# Mutating a minibinder against ribosomal protein uL14

The target is large ribosomal subunit protein uL14.

Target sequence: MSKRGRGGSSGAKFRISLGLPVGAVINCADNTGAKNLYIISVKGIKGQLNRLPAAGVGDMVMATVKKGKPELRKKVHPAVVIRQRKSYRRKDGVFLYFEDNAGVIVNNKGEMKGSAITGPVAKECADLWPRIASNAGSIA

Starting binder: MSEVIKRAIELLKKGNVKAFLIQDNSPDPVKEYSPKEAKEILKKEPKEYNQLVIVDNGNVKIFDLKSLKEYSMDEYIEYFSKQ

All structures and binding outcomes here are predictions from a modelled interface, not measurements.

## Gln51Glu

Gln51, on the binder's third strand, lies against target Lys75 and hydrogen-bonds to the backbone of target Val76. With glutamate here, predicted affinity is far lower than for the starting design, which remains the reference, the best design so far. The mutant has no reliable placement on the target. Glutamate cannot donate a hydrogen bond as the amide can, which probably costs it the backbone link.

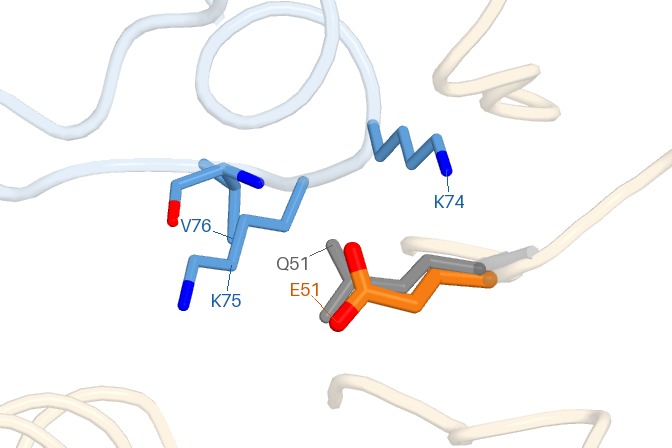
Gln51Glu laid onto the reference pose near target Lys74, Lys75 and Val76, with the old side chain gray, the new one orange and target residues blue. In every panel, a dashed line is a polar contact in that particular model; the description keeps to bonds found in a majority of the models.

## Glu78His

In the binder's third helix, histidine replaces a glutamate that hydrogen-bonds to target Asn108. The mutant ranks far worse, and the model cannot dock it with confidence. The shorter, stiffer side chain may fit poorly beside Asn108, though that contact hardly explains so large an effect.

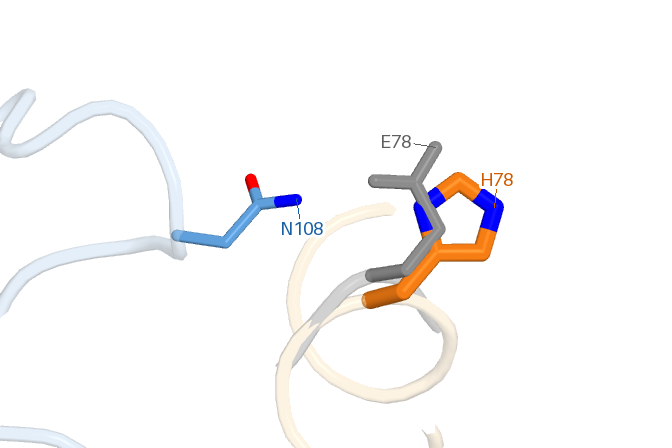
Glu78His beside target Asn108.

## Gly58Glu and Glu78Thr

Binder Gly58 sits in a loop that grazes target Ile45, Lys46 and Gly47. It becomes glutamate, while Glu78, the partner of target Asn108, becomes threonine. Predicted affinity is lower, and no convincing complex emerges. Crowding at the loop or lost reach in the helix could be responsible.

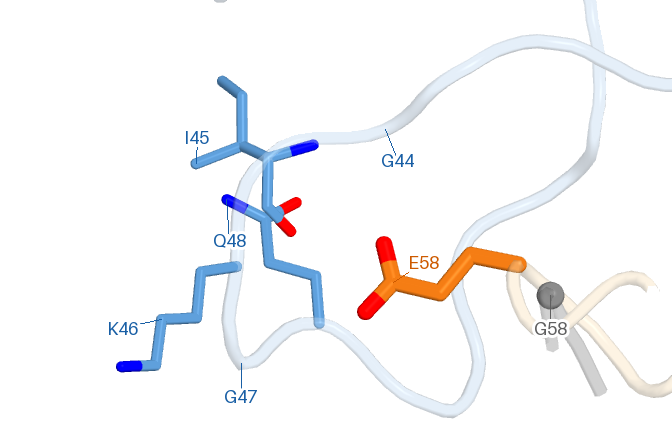
Gly58Glu beside the target segment from Gly44 to Gln48.

## Phe20Tyr

This mutation adds a hydroxyl to a ring on the binder's first strand that rests on target Tyr38 and Ile40. The mutant ranks better and becomes the reference. Tyr20 keeps only the Ile40 contact in this model. Elsewhere, binder Val53 gains packing on target Val76, and binder Ser81 loses its bond to the backbone of target Asn108. A small resettling of the interface may help, but the contacts offer no clear explanation.

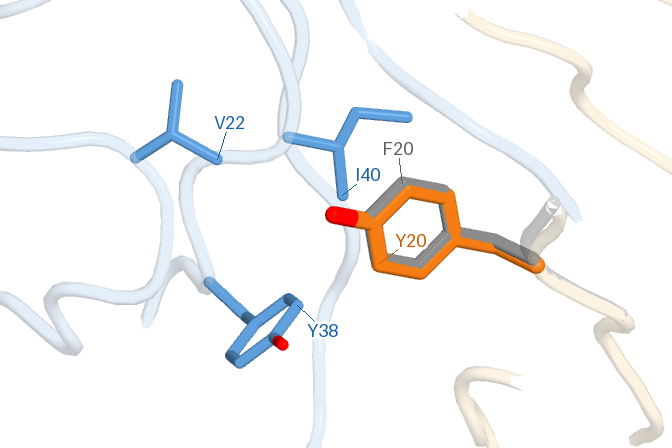
Phe20Tyr with target Val22, Tyr38 and Ile40.

## Phe80Tyr

The same substitution comes next in the binder's third helix, where Phe80 touches target Lys75, His77, Pro78, Ile105 and Asn107. Predicted affinity is far higher, and Tyr80 joins Tyr20 in the reference. The ring retains most of its packing and now hydrogen-bonds to His77, while binder Ser81 recovers its bond to the target Asn108 backbone. The hydroxyl probably adds a polar anchor to a ring that already fits.

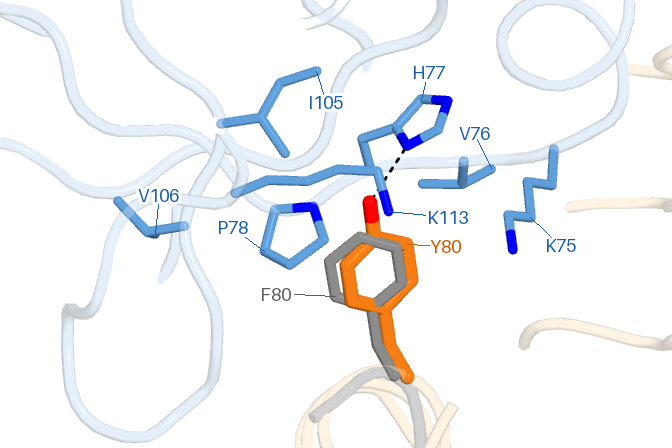
Phe80Tyr among target Lys75, His77, Pro78 and Ile105.

## Pro29Ala and Asn50Glu

Alanine replaces a binder loop proline lying against target Lys66 and Arg73, and glutamate replaces an asparagine touching target Lys74. By the model, the pair is less likely to bind. Ala29 retains only Arg73, while Glu50 still meets Lys74. Binder Asp28 loses its salt bridge to Lys66, and binder Asp24 switches its bridge from Lys74 to Arg73. A looser loop is a plausible cause, although the effects of the mutations cannot be separated.

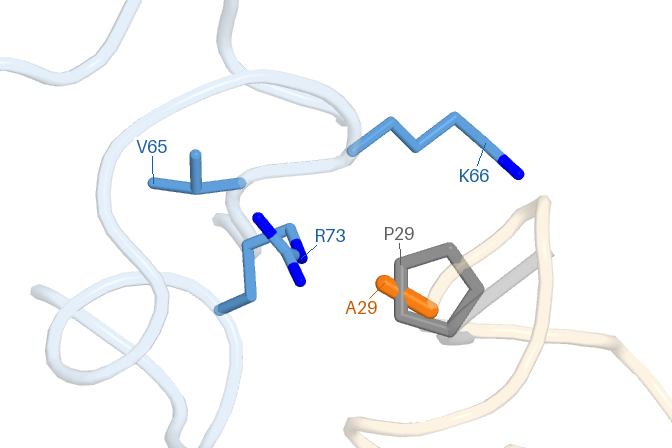
Pro29Ala with target Val65, Lys66 and Arg73.

## Val30Thr and Ile77Met

Val30, on the binder's second strand, contacts target Tyr38, Thr64 and Lys66; Ile77, in its third helix, contacts target Lys43, Met62, Pro78 and Asn108. With threonine and methionine in their places, the mutant ranks better, and both pass into the reference.

Thr30 still packs against Tyr38 and Thr64, hydrogen-bonds to Thr64, and bonds to Lys66 through its own backbone. Met77 keeps the old neighbours and also reaches target Met60. Better polar pairing, fuller packing or both apparently outweigh losses elsewhere, including the salt bridge from binder Asp24 to target Lys74.

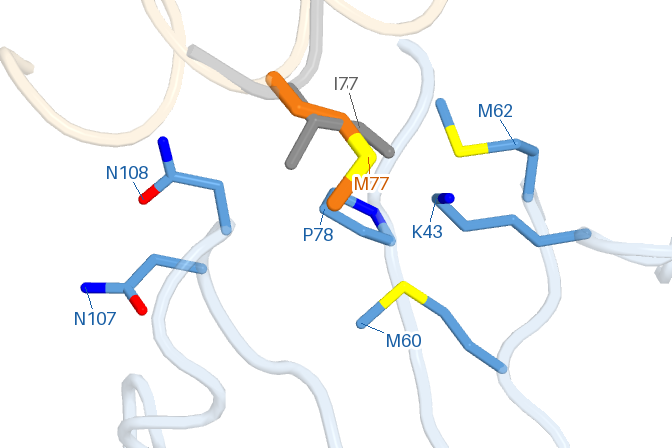
Ile77Met among target Lys43, Met60, Met62, Pro78 and Asn108.

## Glu78Gln

Binder Glu78 now only brushes target Asn108, and glutamine removes its charge while preserving its shape. Predicted affinity is essentially unchanged, so the reference keeps glutamate. Gln78 makes the same marginal contact. Given the histidine and threonine mutants, length, flexibility or helix preference may matter more here than charge.

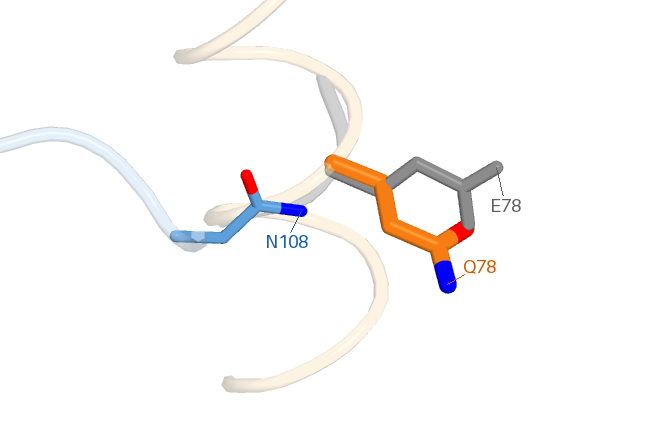
Glu78Gln next to target Asn108.

## Tyr80Gln

Binder Tyr80, which hydrogen-bonds to target His77 and packs against it and Pro78, becomes glutamine. This mutant ranks worse. Gln80 only skims target Lys75, Val76 and Pro78, and binder Ser81 loses its bond to the target Asn108 backbone. A polar group seems insufficient without a ring to fill the space and position it.

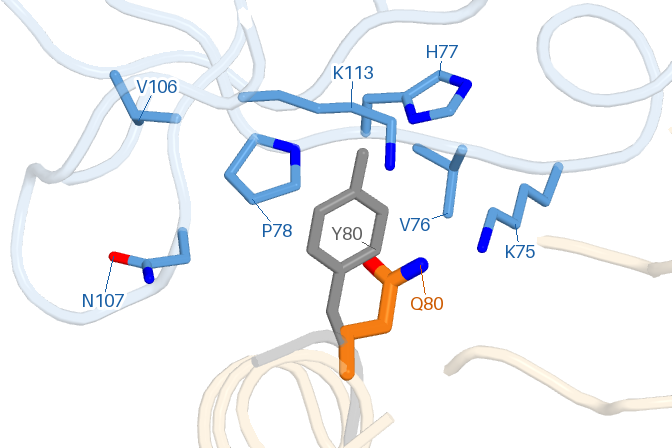
Tyr80Gln with target Lys75, Val76, His77 and Pro78.

## Asp28Thr and Met77Tyr

Threonine replaces the binder aspartate that pairs with target Lys66, and tyrosine replaces the methionine lying across target Lys43, Met60, Met62, Pro78 and Asn108. Predicted affinity is much lower. Tyr77 touches the same residues, but Thr28 has no lasting contact. Binder Thr30 also loses its bond to Lys66, and binder Met73 leaves Lys43. The missing salt bridge, the bulkier ring or both may be responsible.

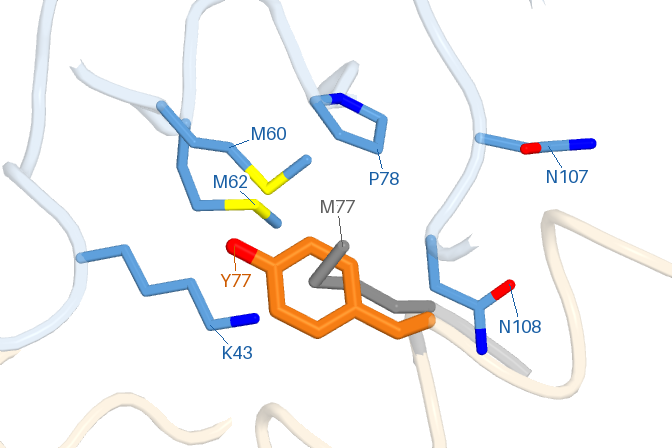
Met77Tyr among target Lys43, Met60, Met62, Pro78 and Asn108.

## Gln51Arg

Arginine puts a long, positive side chain where binder Gln51 meets target Lys75 and the Val76 backbone. The model finds this mutant far less likely to bind. The binder sits differently, with Arg51 bonded to the backbone of target Ile40. Together with Gln51Glu, this suggests that the original site suits a neutral amide of glutamine's length.

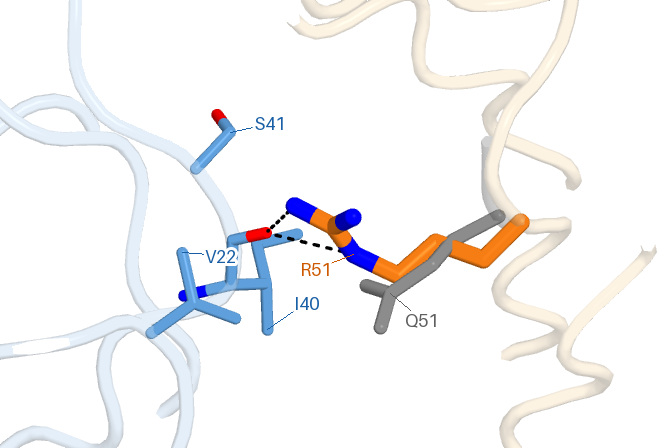
Gln51Arg near target Val22, Ile40 and Ser41, with the old binder laid onto the new pose.

## Pro29Gln

Binder Pro29, against target Lys66 and Arg73, now changes alone, to glutamine. The result ranks far worse. Gln29 touches and hydrogen-bonds to Lys66, but it leaves Arg73, and binder Asp24 loses its hold on target Arg73 and Lys74. Proline's rigidity probably organizes the loop in a way that the new bond cannot replace.

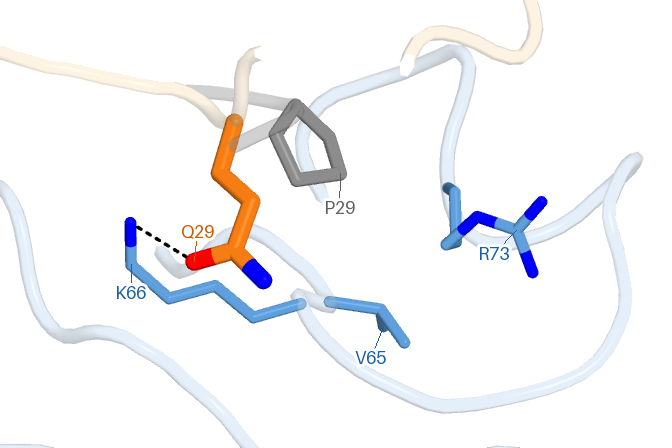
Pro29Gln beside target Val65, Lys66 and Arg73.

## Tyr76His

Tyr76, in the binder's third helix, rests on target Met62 and Val76 and hydrogen-bonds to the Val76 backbone. Histidine here gives far lower predicted affinity. The binder's placement becomes uncertain, perhaps because the smaller ring cannot both cover the hydrophobic surface and reach the backbone.

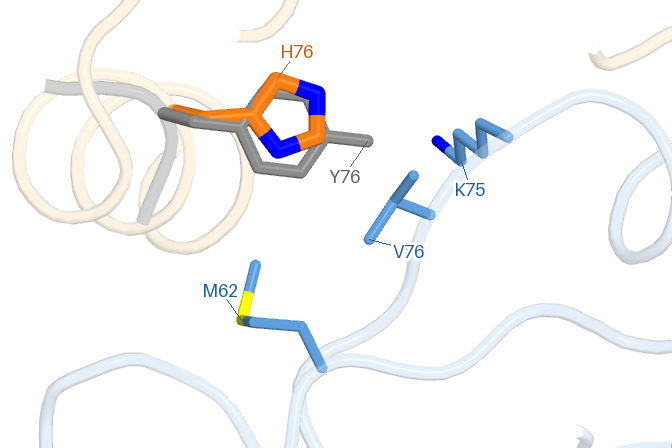
Tyr76His laid onto the reference pose, with target Met62, Lys75 and Val76.

## Pro29Asp and Thr30Leu

Aspartate replaces the binder proline against target Lys66 and Arg73, while leucine replaces the threonine that touches target Tyr38 and bonds to Thr64 and Lys66. Together they rank far worse than the reference. Asp29 scarcely reaches Lys66, and Leu30 keeps the packing without the hydrogen bonds. Binder Asp24 parts from Arg73, and binder Asp28 loses its salt bridge. Either mutation could have unsettled the loop.

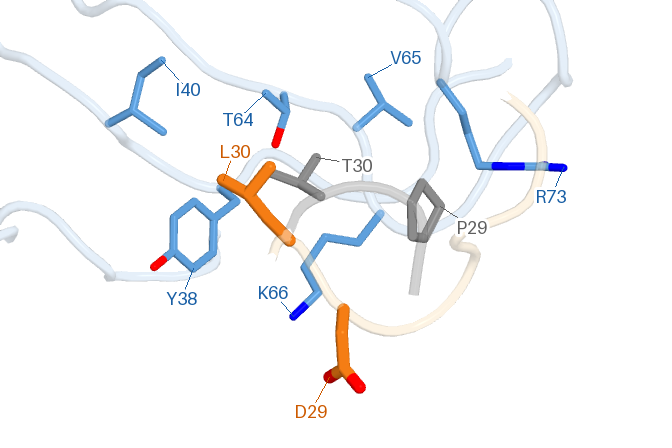
Pro29Asp and Thr30Leu with target Tyr38, Thr64, Lys66 and Arg73.

## Asn50Asp and Val53Trp

On the binder's third strand, Asn50 touches target Lys74 and Val53 touches target Ile40. Changing them to aspartate and tryptophan makes binding much less likely, by the model. There is no dependable complex to inspect. Tryptophan may be too large for the space by Ile40, but the new charge could also contribute.

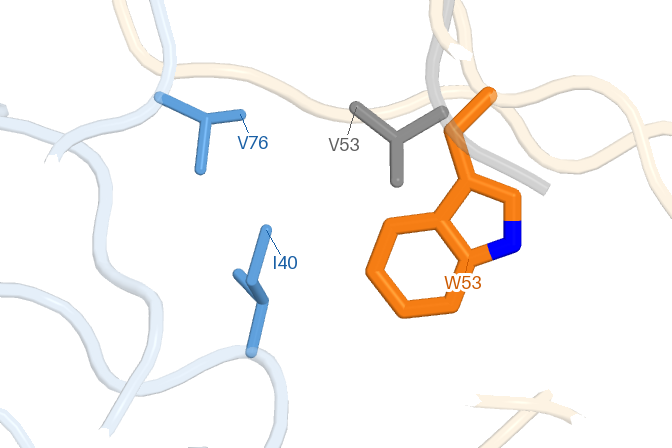
Val53Trp with target Ile40 and Val76.

## Thr30Val and Tyr80Phe

These mutations restore starting residues, removing the hydroxyls of binder Thr30 and Tyr80, which bond to target Thr64 and His77 respectively. Predicted affinity is far lower. Val30 packs against target Thr64 and Lys66 and keeps its backbone bond, while Phe80 contacts target Lys75, His77, Pro78 and Ile105. The missing side-chain hydrogen bonds are the likely cause, though only position 80 has a single mutant supporting that reading.

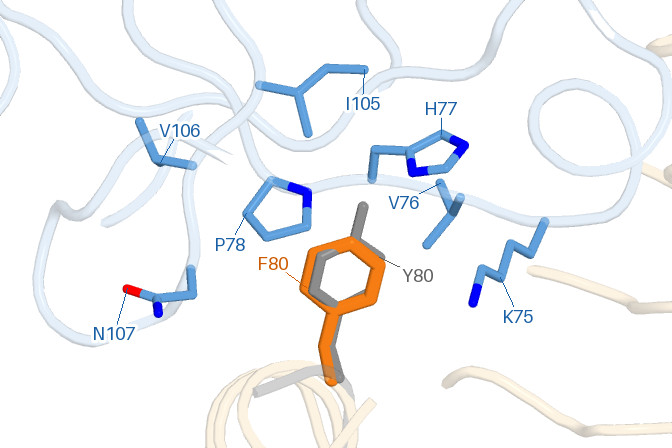
Tyr80Phe among target Lys75, His77, Pro78 and Ile105.

## Lys18Ser

Lys18, on the binder's first strand, makes glancing contact with target Val22. Shortening it to serine leaves the ranking about level, and the reference stands. Ser18 has no persistent partner on the target, suggesting that the lysine contributes little.

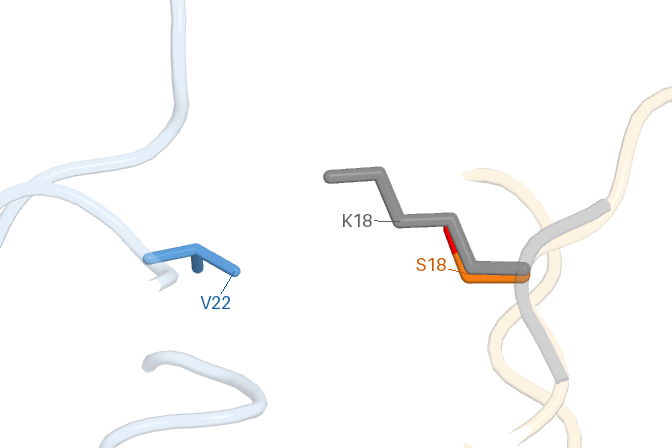
Lys18Ser near target Val22.

## Asp74Met

In the binder's third helix, methionine replaces an aspartate just within reach of target Lys43. The mutant is about as likely to bind, by the model, and is not carried forward. Met74 settles against nothing on the target, so this position appears peripheral.

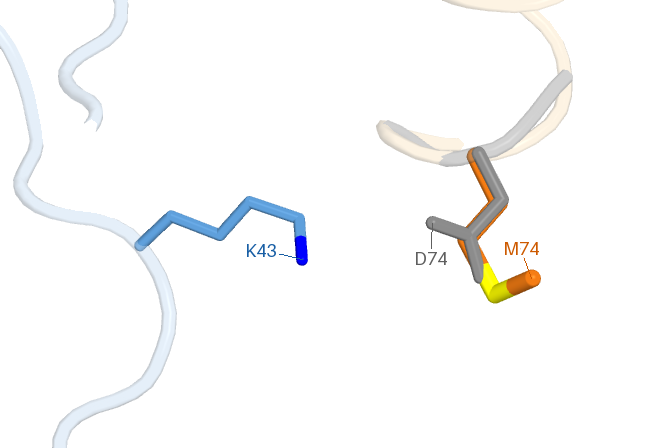
Asp74Met near target Lys43.

## Tyr20Glu

In the current reference, binder Tyr20 lies on both Tyr38 and Ile40 of the target. Glutamate in its place ranks far worse. Glu20 forms a salt bridge with target Lys66, but binder Asp28 loses its own, and binder Asp24 and Pro29 no longer pack against target Arg73. The mutant seems to give up aromatic packing merely to compete for an occupied lysine.

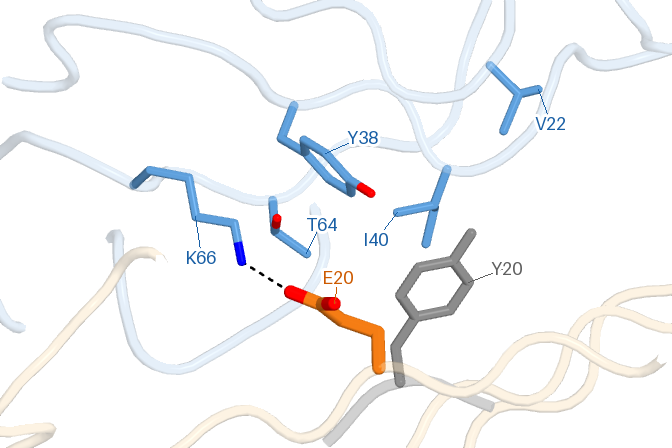
Tyr20Glu with target Tyr38, Ile40, Thr64 and Lys66.

## Phe20Tyr, Val30Thr, Ile77Met and Phe80Tyr together

The best design overall carries these four mutations, and its predicted affinity is far higher than that of the starting binder.

Final binder: MSEVIKRAIELLKKGNVKAYLIQDNSPDPTKEYSPKEAKEILKKEPKEYNQLVIVDNGNVKIFDLKSLKEYSMDEYMEYYSKQ

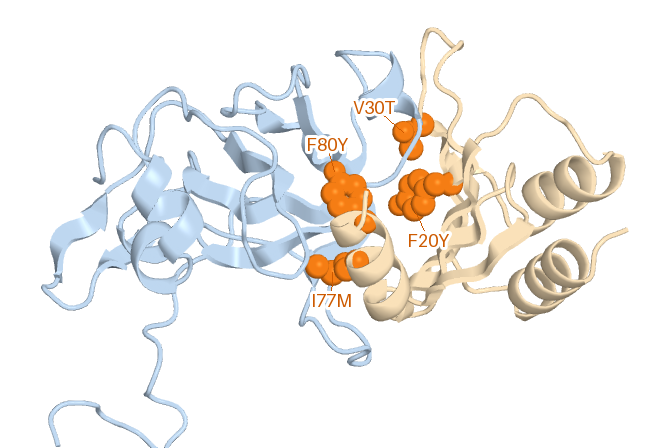
The final complex, with the target pale blue, the binder pale orange and side chains that differ from the start as orange spheres.

In the binder's third helix, the predictions favor tyrosines at 76 and 80, which combine ring packing with hydrogen bonds to the target's Val76 backbone and His77. On the strands, they favor a neutral glutamine at 51, also bonded to that backbone, and an aromatic ring at 20, preferably tyrosine, over target Tyr38 and Ile40. Binder Thr30 and Met77 are favored as a pair, one bonding to target Thr64 and the other spreading over target Met60 and Met62. In the binder's loop, Pro29 appears to hold Asp24 and Asp28 against the target's basic Lys66, Arg73 and Lys74.

The predictions argue against a charge at binder position 51, replacing Pro29, or trading the interface tyrosines for smaller polar residues. Large rings at 53 and 77 are suspect, though both appear only in double mutants. Serine at 18, methionine at 74 and glutamine at 78 are tolerated without predicted gain, whereas histidine at 78 is disfavored. New polar contacts seem to help most when they preserve the packing already in place.